# Reading an antibody interface on ribosomal protein uL29

A glutamate near the start of the target chain meets a salt bridge, a side-chain hydrogen bond and a backbone hydrogen bond from the starting antibody. The target is large ribosomal subunit protein uL29 from Chloroflexota, and the binder is an Fv made of heavy and light variable domains. Every structure and binding effect described here is computed, and none is measured.

Target sequence: MTDIGKVRELSDTELEQALRDAKQDLWSARFALSTRQLNDTSTIPQTRRRIARILTVQRERLTPQAASATRKSA

Starting design: VH: DVQLQESGPGLVKPSQSLSLTCSVTGYSITSLFNWNWIRQFPGNKLEWMGYIDYRGYTSYNPSLKNRVSITRDTSKNQFFLKLNSVTAEDTARYYCTRPGYSSSYWGQGTLVTVSA VL: DIVMTQSQKFMSTSVGDRVSITCKASQNDDGEVAWYQQKPGQSPKLLIYSTSRRHTGVPDRFTGSGSGTDFTLTINNMKSEDLADYFCQQKNVNSITFGAGTKLELK

Numbering runs sequentially along each chain. Binder residues are labelled heavy or light, and the rest belong to the target.

That glutamate is Glu9, held by heavy Arg98, Ser103 and the backbone of heavy Tyr101. The largely helical site also offers the acidic Asp12, Glu14, Asp21 and Asp25, the nonpolar Leu10, and the basic Lys6, Arg50 and Arg61. Each round tests one mutation on the working design, meaning the best one so far.

## CDR-H3 around Glu9

In round 1, with heavy Y101Q in place, the binder is predicted to bind the target worse. Heavy Tyr101 bonds backbone to backbone with Glu9 and rests against Arg61. Glutamine could make the same backbone bond, so the loss of the ring is the likelier cause. The variant has no reliable pose, however, which leaves its contacts unknown. The tyrosine stays.

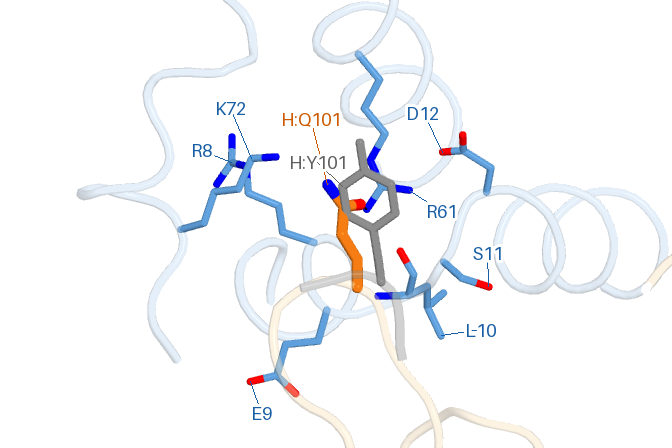
Heavy Y101Q near Glu9 and Arg61, with the old side chain gray, the new one orange and target residues blue. Dashes in these pictures mark polar contacts in a single prediction; some don't hold up in repeat predictions, and the text doesn't count them.

If you make heavy Y105F, as round 2 does, predicted binding goes down. Heavy Tyr105 only grazes Glu9, and phenylalanine removes just its hydroxyl. The variant cannot be placed on the target with confidence, and so faint a contact does little to explain why.

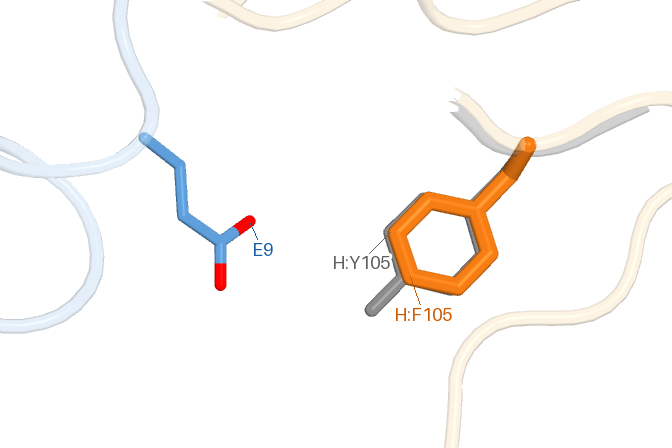
Heavy Y105F beside Glu9, laid onto the earlier pose.

Under heavy G100N, in round 3, the modelled interaction is disfavoured. Heavy Gly100 lies at the edge of contact with Glu9, Ser11 and Glu14. Glycine fits tight spaces and allows unusual backbone angles, so a side chain might crowd or reshape the loop. With no dependable pose for the variant, that is only an inference.

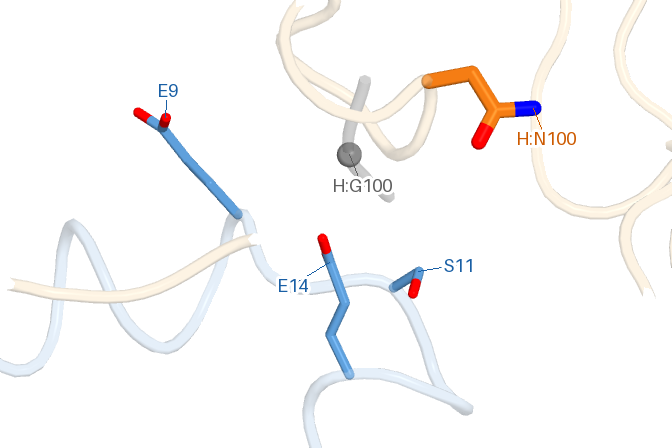
Heavy G100N near Glu9, Ser11 and Glu14, laid onto the earlier pose.

## The light chain and CDR-H1

The predicted verdict on light E32M, in round 4, is weaker binding. Light Glu32 in CDR-L1 sits against Asp12, an awkward pairing of negative charges, but it also hydrogen bonds to that residue's backbone. Methionine removes both the repulsion and the polar group, and the pose becomes uncertain. The bond may be worth more than the repulsion costs.

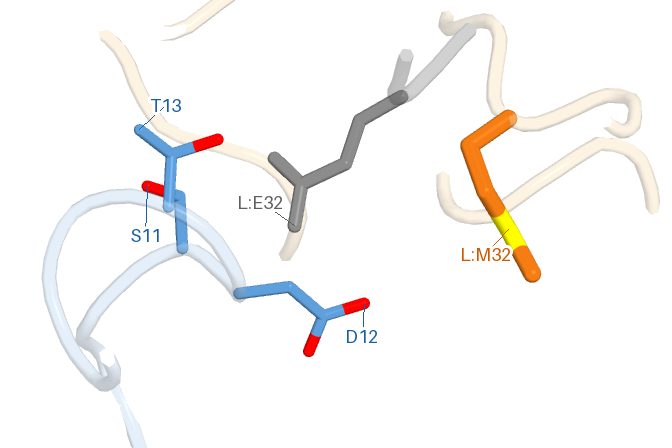
Light E32M near Ser11, Asp12 and Thr13, laid onto the earlier pose.

Round 5 brings heavy L32G, which reduces computed engagement of the target. Heavy Leu32 in CDR-H1 nestles against Thr2, Lys6, Val7 and Leu10. Glycine has no side chain to cover this partly nonpolar patch, a plausible reason that the variant finds no convincing placement.

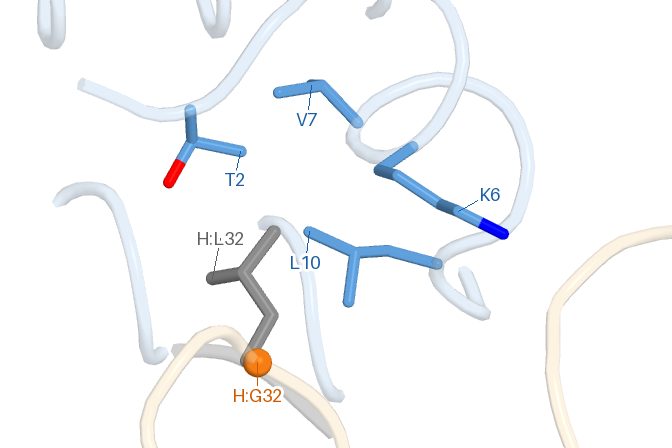
Heavy L32G near Thr2, Lys6, Val7 and Leu10, laid onto the earlier pose.

In round 6, the light R53V variant is expected to bind less tightly than the working design. Light Arg53 in CDR-L2 merely brushes Arg61, and the valine variant has no trustworthy pose. Removing a positive charge beside another might seem helpful, so the contacts do not account for this result.

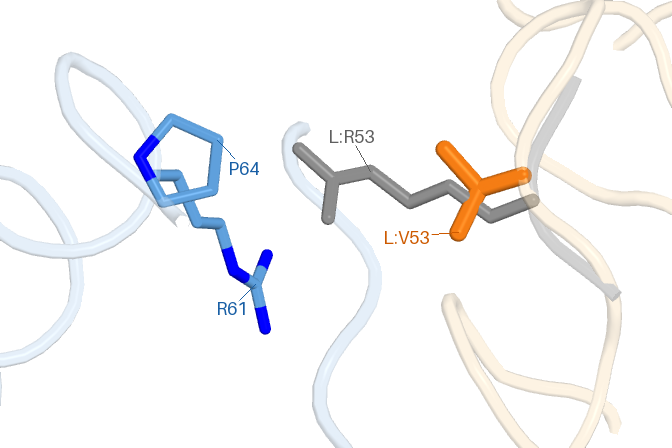
Light R53V near Arg61 and Pro64, laid onto the earlier pose.

With heavy N34Q, in round 7, the binder is predicted to hold the target less well. Heavy Asn34 lies against Glu14 and shares a backbone hydrogen bond with it. Glutamine keeps the amide but adds a carbon, which may be too long for this spot. Its own position is unresolved, and the asparagine remains.

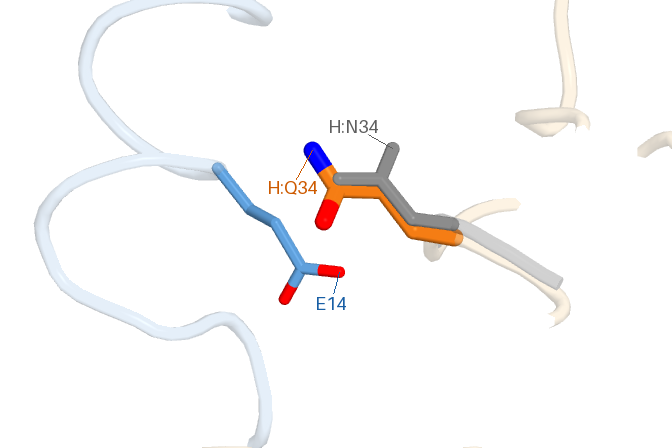
Heavy N34Q beside Glu14, laid onto the earlier pose.

## CDR-H3 and CDR-H2 along the acidic face

Make heavy Y105S, as in round 8, and predicted binding falls. Serine keeps a hydroxyl but gives up the ring, the reverse of phenylalanine, and again no firm pose emerges. Since heavy Tyr105 hardly reaches Glu9, the whole tyrosine may instead help support the loop.

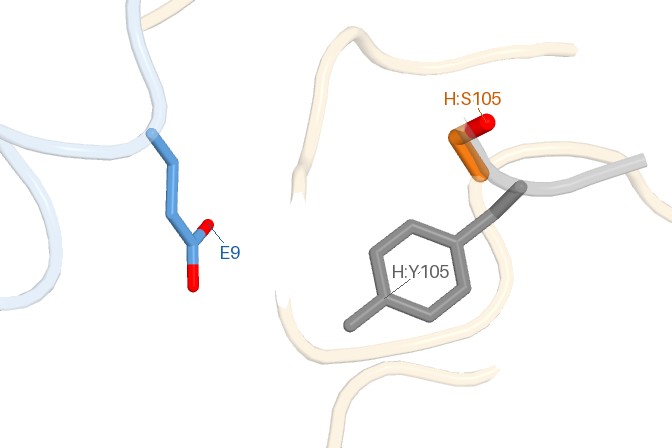
Heavy Y105S beside Glu9.

Under heavy G100S, in round 9, binding is computed to be less favourable. Serine is a small addition next to Glu9, Ser11 and Glu14, yet like asparagine it leaves the pose in doubt. Together the two variants suggest that this position needs glycine's small size or backbone freedom.

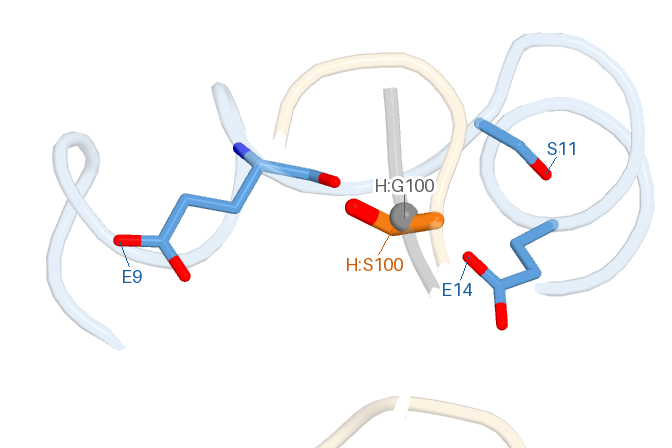
Heavy G100S near Glu9, Ser11 and Glu14, laid onto the earlier pose.

For heavy R55Y, in round 10, the modelled verdict is worse binding. Heavy Arg55 in CDR-H2 leans on Asp21 and forms a salt bridge with Asp25, although Arg50 is close by. Tyrosine cannot supply that bridge, and the variant is not placed reliably. A positive charge appears to suit these aspartates despite the neighbouring arginine. The working design is still the starting one.

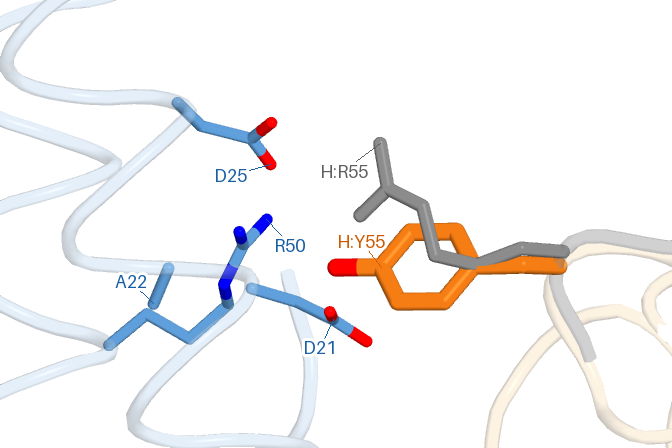
Heavy R55Y near Asp21, Asp25 and Arg50, laid onto the earlier pose.

Round 11 introduces heavy D53T, and predicted engagement improves. Heavy Asp53 in CDR-H2 has no consistent contact with the target, while threonine just reaches Gln17. That touch seems too light to explain the gain. Removing a negative charge from a loop facing Asp21 and Asp25 may matter more. The mutation joins the working design.

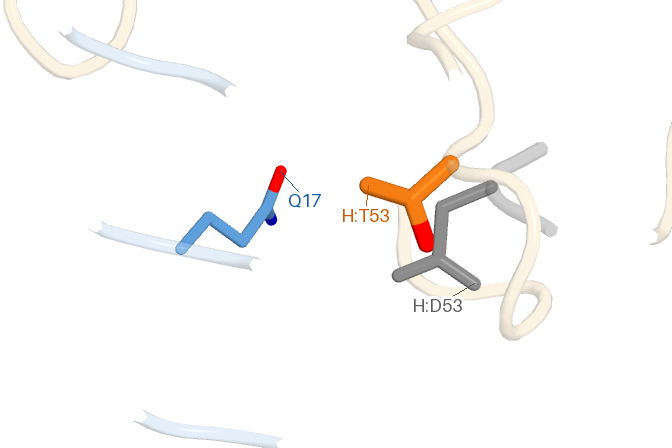
Heavy D53T beside Gln17.

In round 12, the heavy P99L variant is predicted to bind more tightly than the working design. Heavy Pro99 in CDR-H3 skims Glu14, and leucine skims Ser11 as well, so direct contact changes little. Replacing the rigid proline might let the loop settle better, though the contacts cannot confirm it. The leucine is carried forward.

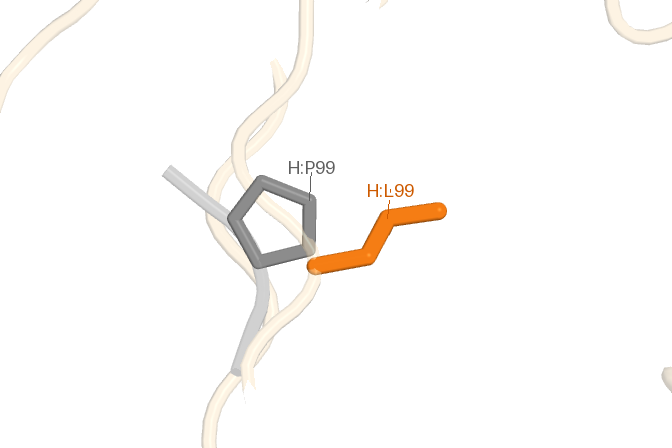
Heavy P99L, with no target residue close enough to be drawn.

## CDR-H1 over Leu10 and Glu14

With heavy F33H, in round 13, the binder is expected to bind the target better. In the working design, heavy Phe33 lies against Glu9, Leu10 and Glu14. Histidine preserves those contacts and adds a hydrogen bond to Glu14. A flat ring with a nitrogen donor seems well suited to a spot where a leucine meets carboxylates. The histidine is adopted.

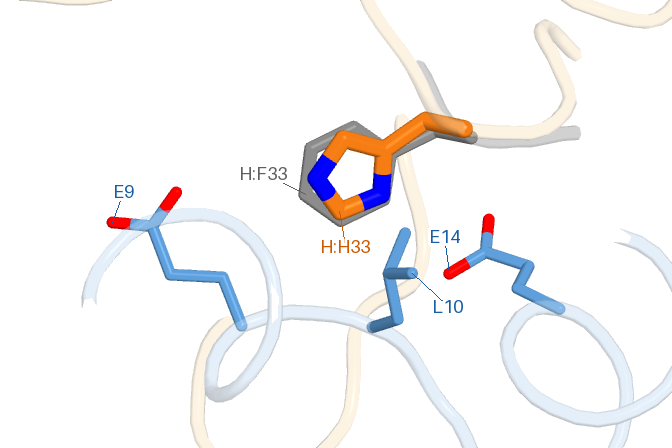
Heavy F33H among Glu9, Leu10 and Glu14.

If you then make heavy H33Y, as round 14 does, predicted binding drops sharply. Tyrosine touches the same residues, but it hydrogen bonds to Glu9 instead of Glu14, and the salt bridge between heavy Arg98 and Glu9 disappears. Its longer reach may put it in competition with the arginine. A new hydrogen bond can be a poor trade when existing interactions are lost, and heavy His33 stays.

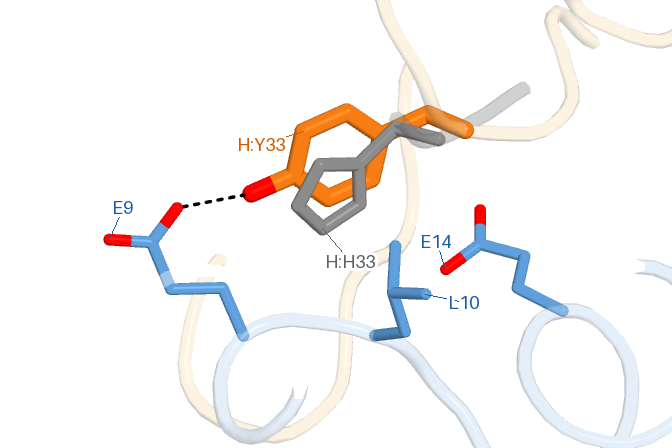
Heavy H33Y among Glu9, Leu10 and Glu14.

Under heavy L32H, in round 15, the modelled interaction is strongly disfavoured. Heavy Leu32 now rests on Lys6 and Leu10. With histidine the binder takes a different pose, in which this residue leaves Lys6, touches Leu10, Ser11 and Arg61, and hydrogen bonds to Arg61. Taken with the glycine variant, this suggests that a nonpolar side chain here helps set the binder's orientation. The leucine is retained.

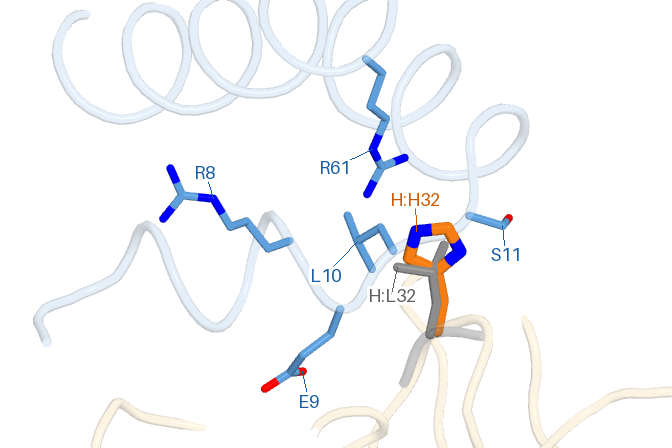
Heavy L32H near Leu10, Ser11 and Arg61, with the old binder laid onto the new pose.

## Arg61 and the rim of the site

The computed verdict on heavy Y101R, in round 16, is weaker binding. Arginine keeps the backbone bond to Glu9 and still lies against Arg61, but it brings positive charges together. Since neutral glutamine also fares worse, repulsion is probably only part of the reason. The tyrosine ring, a good surface for an arginine to lie on, seems to count too, and it is kept.

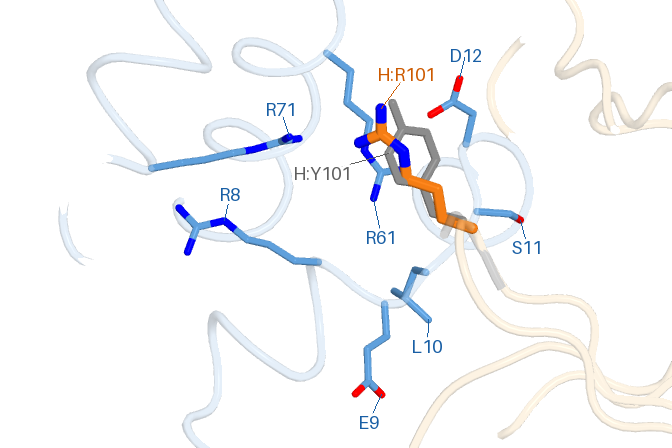
Heavy Y101R near Glu9 and Arg61.

Round 17 tests heavy Y27T, which lowers predicted engagement. Heavy Tyr27 in CDR-H1 by now only brushes Lys6 and Glu9, and threonine has no lasting contact. Elsewhere, heavy Thr53 settles against Gln17, but heavy Leu32 loses Lys6. The tyrosine may help position its loop, and it remains in the working design.

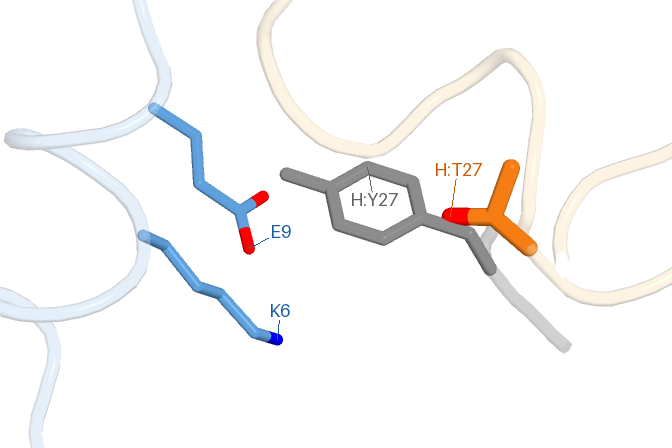
Heavy Y27T near Lys6 and Glu9.

In round 18, the light R53Q variant is predicted to bind about as tightly as the working design. Light Arg53 now sits against Ala67, and glutamine gives up that contact at no evident cost. Valine fared worse, so a long polar side chain may be preferable, although the two were tested in different backgrounds. The arginine stays.

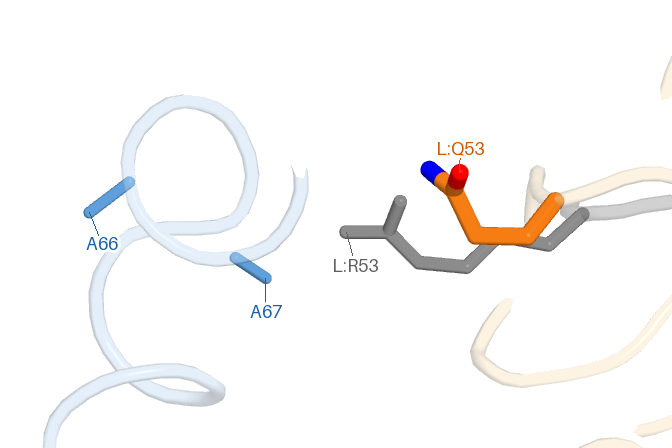
Light R53Q near Ala66 and Ala67.

## The whole interface

The best design carries heavy D53T, P99L and F33H. It is predicted to bind far better than the starting design, and its interface is modelled with confidence.

Final design: VH: DVQLQESGPGLVKPSQSLSLTCSVTGYSITSLHNWNWIRQFPGNKLEWMGYITYRGYTSYNPSLKNRVSITRDTSKNQFFLKLNSVTAEDTARYYCTRLGYSSSYWGQGTLVTVSA VL: DIVMTQSQKFMSTSVGDRVSITCKASQNDDGEVAWYQQKPGQSPKLLIYSTSRRHTGVPDRFTGSGSGTDFTLTINNMKSEDLADYFCQQKNVNSITFGAGTKLELK

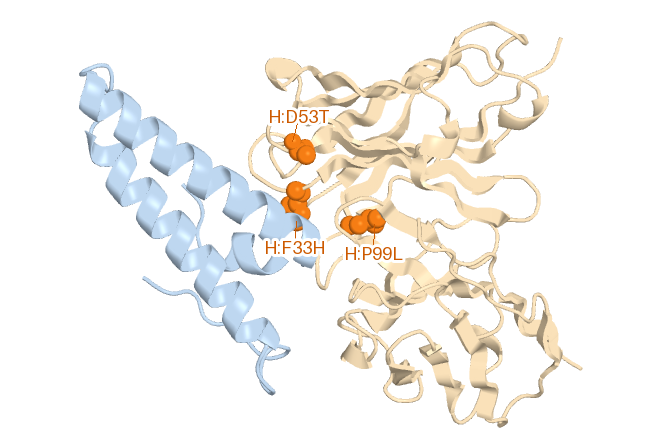
The final complex, with the target pale blue, the binder pale orange and the side chains that differ from the start as orange spheres.

The predictions favour a binder anchored on the target stretch from Glu9 to Glu14. Glu9 takes a salt bridge from heavy Arg98 and a backbone bond from heavy Tyr101, whose ring lies against Arg61. Glu14 pairs with a compact hydrogen-bonding ring at heavy 33 and with heavy Asn34. Lys6 and Leu10 suit a nonpolar leucine at heavy 32, and the backbone of Asp12 suits a polar partner such as light Glu32. Farther along, Asp21 takes a hydrogen bond from heavy Tyr54, and Asp25 a positive charge from heavy Arg55.

Among positions with little direct contact, the predictions favour neutral threonine at heavy 53, leucine at heavy 99, glycine at heavy 100, and tyrosine at heavy 27 and 105. Light 53 accepts arginine or glutamine. They argue against adding a side chain at heavy 100 or a positive charge at heavy 101, and most strongly against a tyrosine at heavy 33 that costs the Glu9 salt bridge or a histidine at heavy 32 that shifts the pose.